# Substitutions in a nanobody against Arenibacter nicotinate-nucleotide adenylyltransferase

The nanobody covers a surface of Arenibacter nicotinate-nucleotide adenylyltransferase built mostly from β-strands, where lysines and arginines lie among isoleucines. All structures and outcomes here are computed, and none has been tested by experiment.

Target sequence: MKKSFILIALMGFISIGFSQTNGNKEDNHDEHSNAFELEGVTISPISNLVYHNMVSNEATPEFVQNLQKEVANYDVTEDPNFDGNYDDYKVIFSQTNGRIIATYDAEGKVLSTIEKFKNVTPPNSVRDEIYKQYPDWIIQKDIYRVTYFKDKGVNKTYQVQVQNGNSKKNLRVDYTGEIH

Starting nanobody: DVQLVESGGGLVQPGGSLRLSCAASGFTFSKATMGWFRQAPGKEREFIGAITWVFNKTYYAISERGRFTISRDNSKNTLYLQMNSLRPEDTAVYYCAADEFGEGGYDDALEYVYWGQGTLVTVSS

The two are predicted to dock like this:
């Protein structure tokens, strides 16, 4: 596994990842200060434990879990491009077959992520449901997607392309196996 | 909150033209690969074309062969599809799609994170 992780270079080139407008500075993060202090008191080296726990999925390959761990452990306040004057900071975490776009606040808390992982091979529970409904079809490719919002929660889905002869179909399957 | 809203669909005579727009908000439009797809009744969604955020390079489905032109205006966060020489076979719901920081697979619907609701184009005499 060759991880090409260009955090600083990507952030330098993608410095427009600062998601600012003057209208966004009305965001009030003071109601979260006590939660941050409580998590720090649990003596965790992971500064974004809530994010990490919410996105965790043991059925995924190690490269997915490792990239999510990088997001959780990243300290945006130590980034060379950090100045503290923006409402949020967008950081791109990228490797072969995986990309996470993470948005942090000025205190380093993950506000949101958009995550895409290709070729993860869905777990048996997901594959079994697909084959039950599409017994003569072959899984051609898959994308595992995670969206996380601190205030809205997490969504974890598999997008799977199945094929039978010349026919193709794209399925959306949640991580519990329900096909939509 | 991400939104993609297509507009400009409607009824048009064969041989006519339409220009579709896709208004985008809630993501970094200038750093997104944008695509157009369509779905005719009873058919699978098919790729029409895409424009990359790196170098603004355009790609088109071979079946369109110069009838359609994709453009974008980053100052208005708007994607466009100019359709000329329309045929009854072009009747479909047209969707715009976005892959923020997309870097390949522009013709694969699975690659796109954000989708619009679609706009109906009917080509009929």
């Amino acid at each position: 596994m060759k991880k090409s992780f260009i955090l600083i270079a990507l952030m330098g080139f993608i410095s427009i990842g600062f998601s600012q407008t003057n209208g966004n500075k009305e965001d009030n993060h003071d109601e979260h200060s006590n939660a941050f202090e409580l998590e720090g008191v649990t003596i965790s080296p992971i500064s974004n434990l809530v994010y990490h726990n919410m996105v965790s999925n043991e059925a995924t390959p190690e490269f997915v879990q490792n990239l999510q761990k990088e997001v959780a452990n990243y300290d945006v306040t130590e980034d060379p491009n950090f100045d503290g004057n923006y409402d949020d900071y967008k950081v791109i975490f990228s490797q072969t077959n995986g990309r996470i776009i993470a948005t942090y606040d000025a205190e380093g808390k993950v506000l949101s992520t958009i995550e895409k992982f290709k070729n993860v091979t869905p777990p048996n529970s997901v594959r079994d449901e697909i084959y039950k409904q599409y017994p003569d079809w072959i899984i051609q490719k898959d994308i595992y997607r995670v969206t996380y919002f601190k205030d809205k929660g997490v969504n974890k889905t598999y997008q799977v392309q199945v094929q039978n002869g010349n026919s193709k179909k794209n399925l959306r399957v949640d991580y519990t196996g329900e096909i939509h | 909150d991400v939104q993609l809203v297509e507009s400009g669909g409607g009824l048009v005579q064969p041989g006519g033209s339409l220009r579709l727009s896709c208004a985008a908000s809630g993501f970094t439009f200038s750093k997104a690969t944008m695509g157009w797809f369509r779905q005719a009744p009873g058919k699978e969604r098919e790729f029409i074309g895409a424009i990359t955020w790196v170098f603004n390079k355009t790609y088109y489905a071979i079946s369109e062969r110069g009838r359609f032109t994709i453009s974008r205006d980053n100052s208005k966060n708007t994607l466009y599809l100019q359709m000329n020489s329309l045929r009854p076979e072009d009747t479909a719901v047209y969707y715009c799609a976005a892959d923020e920081f997309g870097e390949g697979g522009y013709d694969d619907a699975l690659e796109y994170v954000y989708w619009g609701q679609g706009t109906l184009v009917t080509v009929s005499s």

The nanobody makes most of its contacts through CDR3, its third binding loop. Each variant is built on and compared with the template, the best design so far.

## D99I

Isoleucine replaces CDR3 residue D99, which forms salt bridges with target R99 and K116. The variant comes out far behind in the prediction and has no reliable pose. Losing the negative charge beside these basic residues is the likely cause.

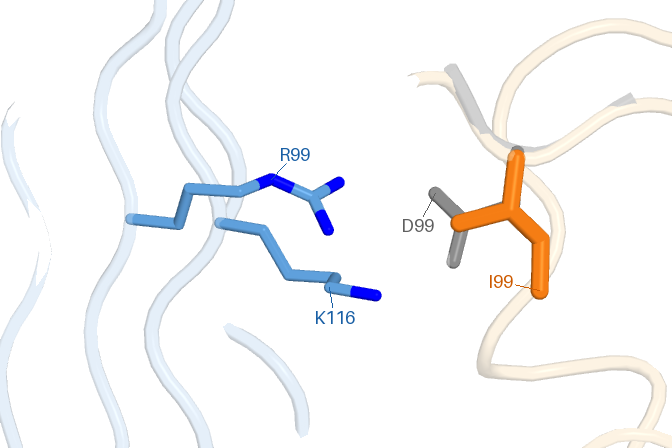
D99I overlaid on the template's pose near target R99 and K116, with the old side chain gray, the new one orange and target residues blue. In every panel, a dashed line is a polar contact in that particular model; the text goes by what most predictions agree on, which may be fewer bonds.

## D99L

Leucine, which branches farther from the backbone than isoleucine, replaces the same salt-bridging aspartate. The prediction puts it far behind, without a dependable placement. Changing the hydrocarbon's shape apparently cannot make up for the missing carboxylate.

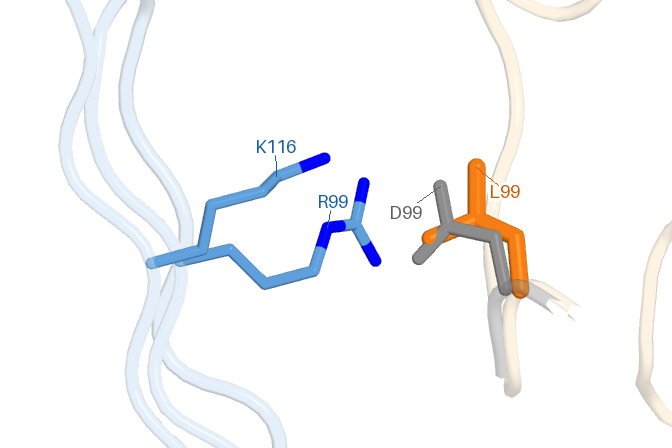
D99L beside target R99 and K116.

## Y112D

CDR3 residue Y112, which only grazes target R145, becomes aspartate. This variant falls far behind, and its pose is uncertain. So slight a contact does not explain the loss; the ring may instead support the loop's shape.

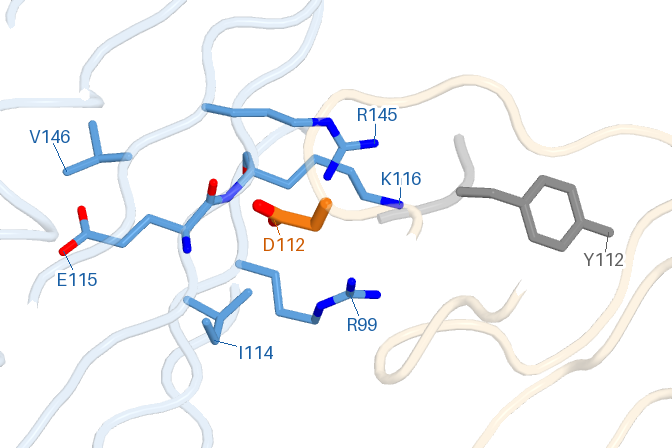
Y112D on the template's pose, near target I114, E115 and R145.

## D99R

Arginine reverses the charge of binder D99, the partner of target R99 and K116. The result lands far behind, with no convincing binding mode. Repulsion between like charges plausibly adds to the loss of the salt bridges.

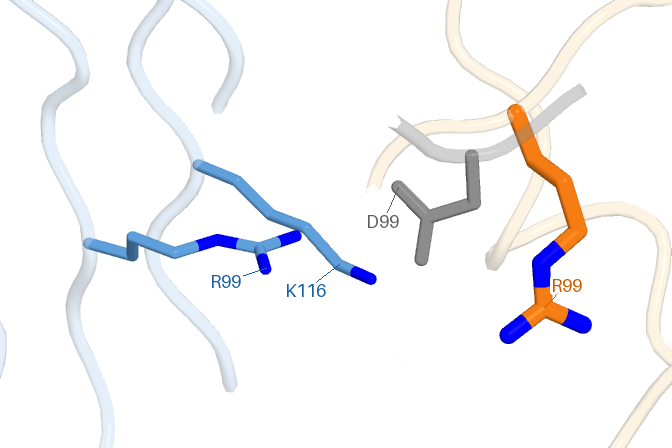
D99R with target R99 and K116.

## E111Y

Tyrosine replaces CDR3 residue E111, which forms salt bridges with target K116 and K118 and backbone hydrogen bonds to K116 and R145. The variant comes out about level in the prediction, so the template stays.

Y111 keeps the backbone bond to target K116 and rests against K118 and I143, while binder Y112 gains a backbone bond to target R145. The new packing seems to offset the lost charge pairing.

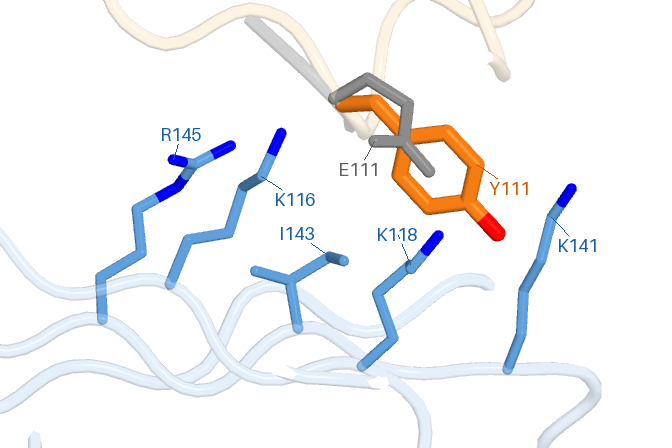
E111Y among target K116, K118, I143 and R145.

## Y112Q

Neutral glutamine takes the place of binder Y112, at the edge of target R145. It trails far behind and cannot be placed with confidence. Since aspartate fares similarly, removing tyrosine probably matters more than adding charge.

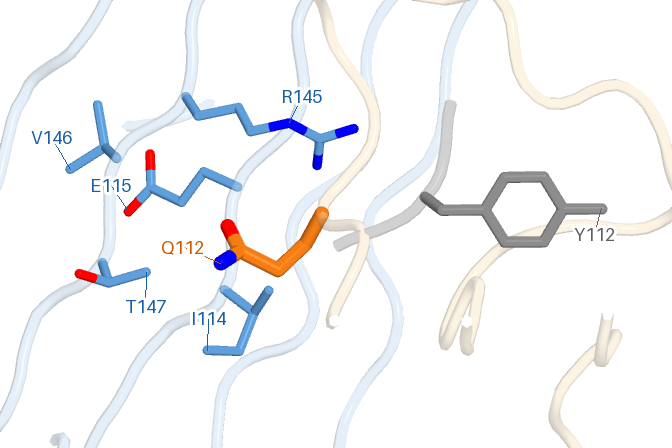
Y112Q on the template's pose, near target E115, R145 and T147.

## D99F

Phenylalanine puts an aromatic ring where binder D99 pairs with target R99 and K116. The prediction leaves it far behind, with its pose unresolved. Aliphatic, basic and aromatic replacements all lose, suggesting that this site favors a small acid.

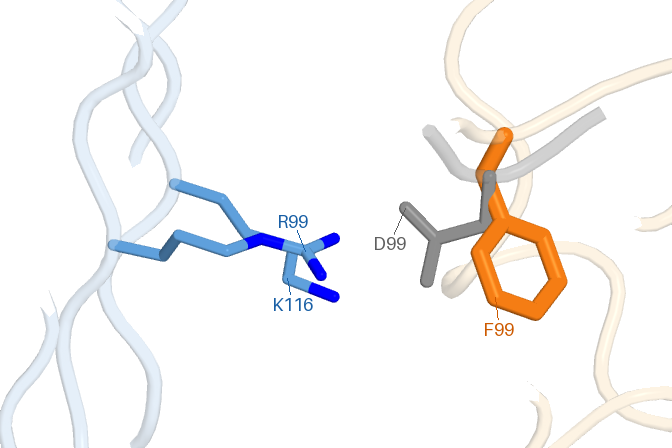
D99F next to target R99 and K116.

## F101E/E111W

Glutamate replaces CDR3 residue F101, which lies against target K90, I92 and I101, and tryptophan replaces binder E111, the partner of target K116 and K118. The pair comes out behind, without a trustworthy pose. Lost hydrophobic contact or tryptophan's bulk could be responsible, but their effects cannot be separated.

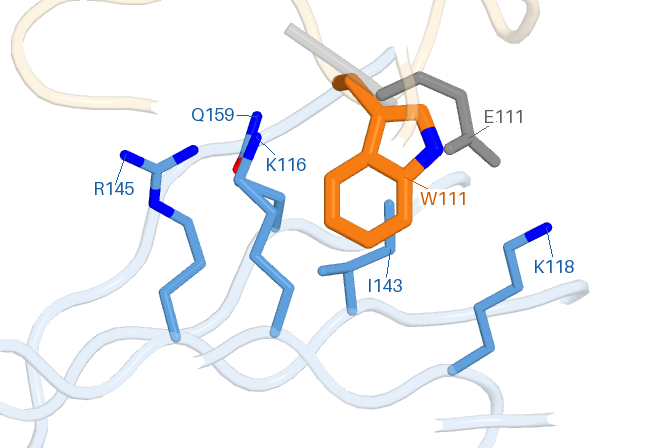
The E111W substitution near target K116, K118, I143 and R145.

## G102L

CDR3 residue G102, which just brushes target R99, becomes leucine. The variant comes out ahead in the prediction and becomes the template.

L102 makes only glancing contact with target R99 and K116, so the contacts do not explain the gain. Glycine allows unusual backbone freedom, and replacing it may steady the loop.

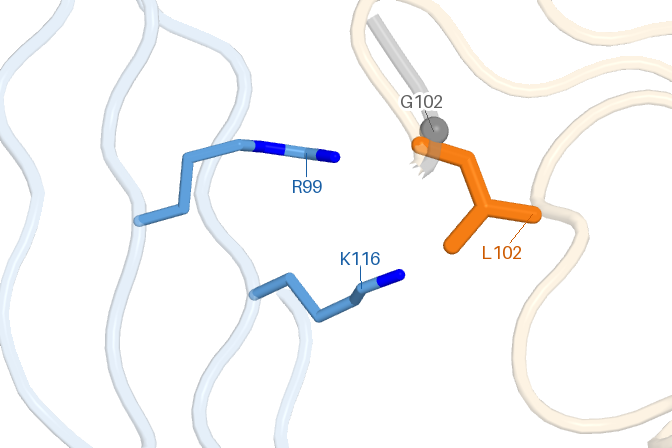
G102L beside target R99 and K116.

## F101N

Asparagine replaces binder F101, which in this template rests on target I92 and I101. The prediction places it ahead, and N101 is carried forward with L102.

N101 hydrogen-bonds to the backbone of target R99 and I114, makes a further bond to R99, and bonds to K116 through its own backbone. It also nestles against target R99, I101 and K116. Nearby, binder E100 trades its backbone bond to target R99 for contact with I114, and binder E103 gains packing and a salt bridge with target R99. The smaller side chain probably lets the loop settle closer to the strands.

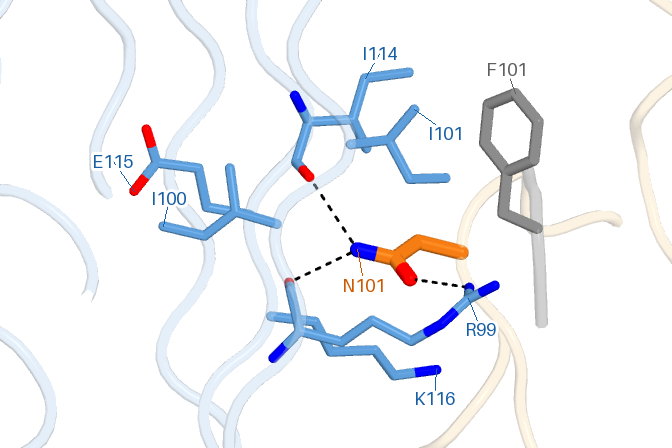
F101N with the earlier binder laid onto the new pose, near target R99, I101, I114 and K116.

## L110F/Y112G

Phenylalanine replaces CDR3 residue L110, which sits against target K141, I143, Q159 and N170. Glycine replaces binder Y112, whose backbone now bonds to target Q159. The variant drops far behind and lacks a credible pose. The other losses at position 112 make glycine a suspect, although crowding by F110 may contribute.

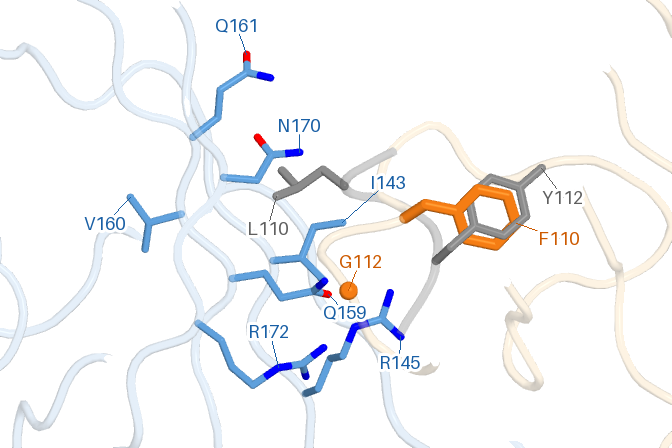
L110F/Y112G on the template's pose, near target I143, R145, Q159 and N170.

## N101S

Serine shortens binder N101, which bonds to the backbone of target R99 and I114. It comes out far behind in the prediction.

S101 merely skims target R99, I101, K116 and R145, and binder L110 loses its backbone bond to target Q159. Serine is polar but seems too short to bridge the strands or fill the space.

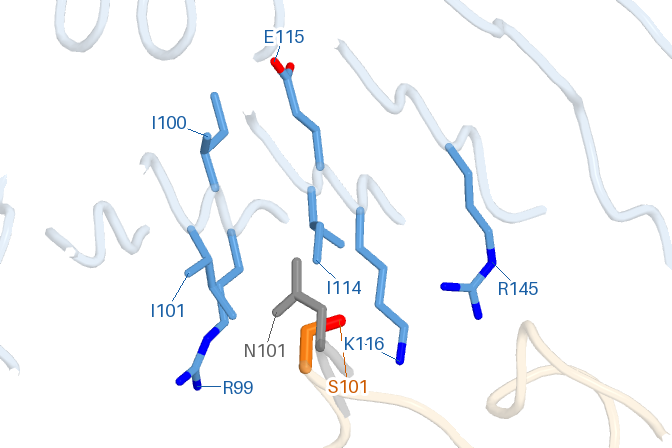
N101S among target R99, I101, I114 and K116.

## Y112N

Asparagine replaces binder Y112, whose backbone bonds to target Q159. The variant ends up far behind, with no well-defined placement. Asparagine could supply the same backbone bond, so the loss again suggests a structural role for the ring.

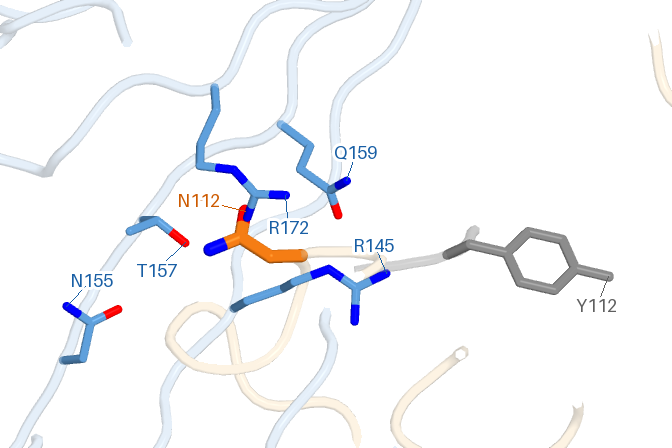
Y112N on the template's pose, near target R145, Q159 and R172.

## Y112K/V113F

Lysine replaces binder Y112 beside target Q159. Phenylalanine replaces binder V113, which leans on target R145 and makes a backbone bond to R172. Together they fall far behind, leaving the pose in doubt. Losing tyrosine may be enough, but added positive charge or bulk could also interfere.

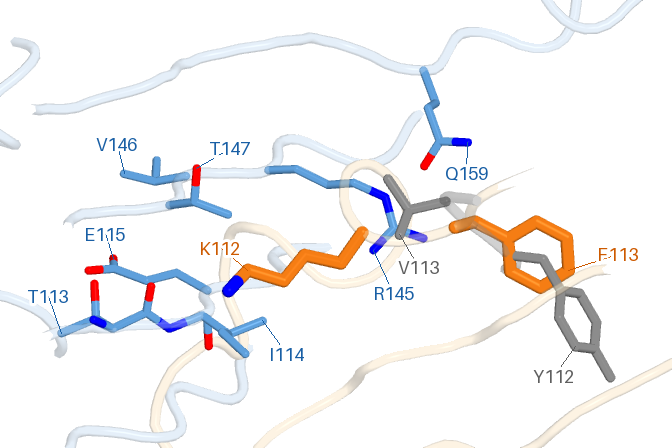
Y112K/V113F on the template's pose, near target E115, R145 and Q159.

## N101L

Leucine, similar in size but nonpolar, replaces binder N101 and its amide contacts with target R99 and I114. The prediction is roughly a tie, and the template keeps asparagine.

L101 fits against target R99, I101, I114, E115 and K116, so packing can apparently stand in for hydrogen bonds. Given the results with phenylalanine and serine, intermediate size seems to matter more here than polarity.

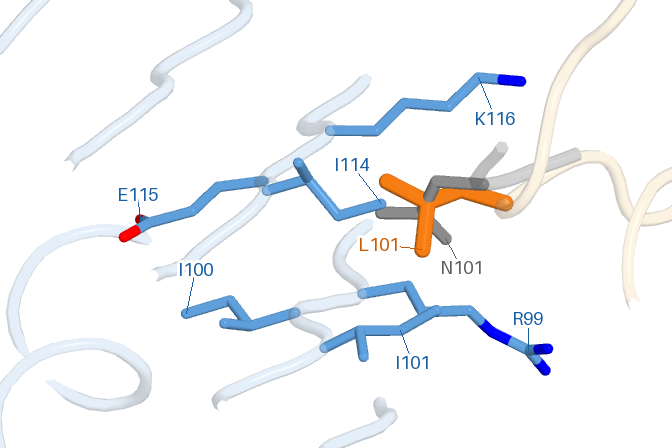
N101L among target R99, I101, I114, E115 and K116.

## K31M/E103Y

Methionine replaces CDR1 residue K31, which scarcely reaches target I6, and tyrosine replaces CDR3 residue E103, which forms a salt bridge with target R99. The pair comes out ahead in the prediction, and both substitutions enter the template.

M31 lies against target I6 and K90. Y103 packs along target N97, G98, R99, K116 and K118, hydrogen-bonding to the backbone of N97, G98, R99 and K116, while its own backbone bonds to K118. Methionine plausibly suits neighboring isoleucine and lysine better than a positive charge does, and tyrosine offers both a broad ring and a hydroxyl. Neither substitution can be credited alone.

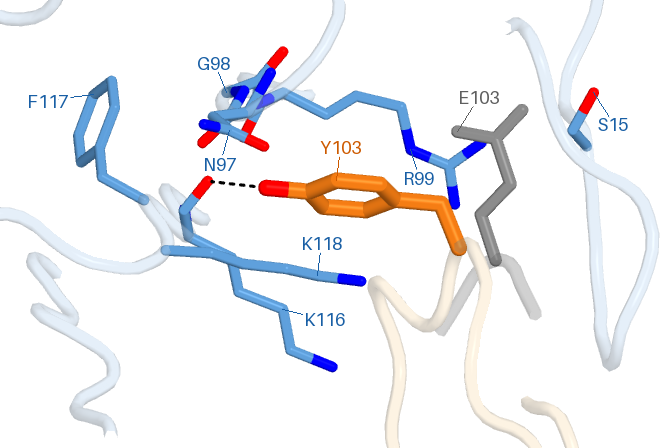
The E103Y substitution near target N97, G98, R99, K116 and K118.

## What this target wants from a binder

The best design carries K31M/F101N/G102L/E103Y. It comes out far ahead of the start in the prediction, with a confidently modelled interface.

Its sequence: DVQLVESGGGLVQPGGSLRLSCAASGFTFSMATMGWFRQAPGKEREFIGAITWVFNKTYYAISERGRFTISRDNSKNTLYLQMNSLRPEDTAVYYCAADENLYGGYDDALEYVYWGQGTLVTVSS

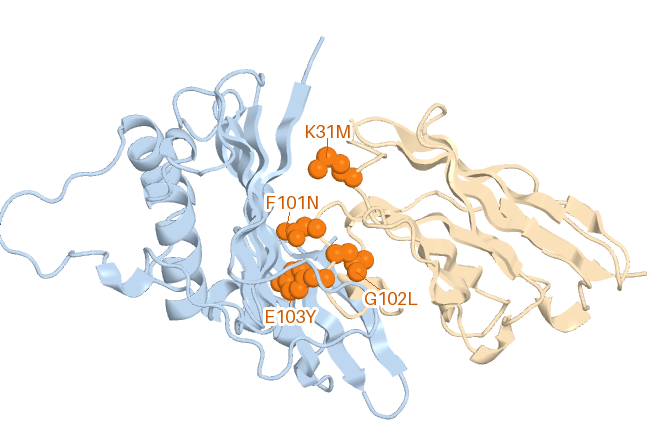
The whole complex, with the target pale blue, the binder pale orange and side chains that differ from the start as orange spheres.

The predictions favor a CDR3 that combines well-placed acids with close packing along the strands. Binder D99, now paired with target K116 and R145, tolerates none of the replacements tried. Binder D108 pairs with target K141, and binder E111 with target K116 and K118, although tyrosine serves about equally at 111 in the starting design.

Elsewhere on the binder, they favor a medium-sized asparagine or leucine at 101, leucine over glycine at 102, and tyrosine at 103 together with methionine at 31. L110 and V113 supply further packing and backbone bonds, though neither is tested alone.

The changes to avoid, by these predictions, are removing the acid at 99, shrinking 101 to serine and replacing Y112, whose side chain appears to matter despite making little contact with the target.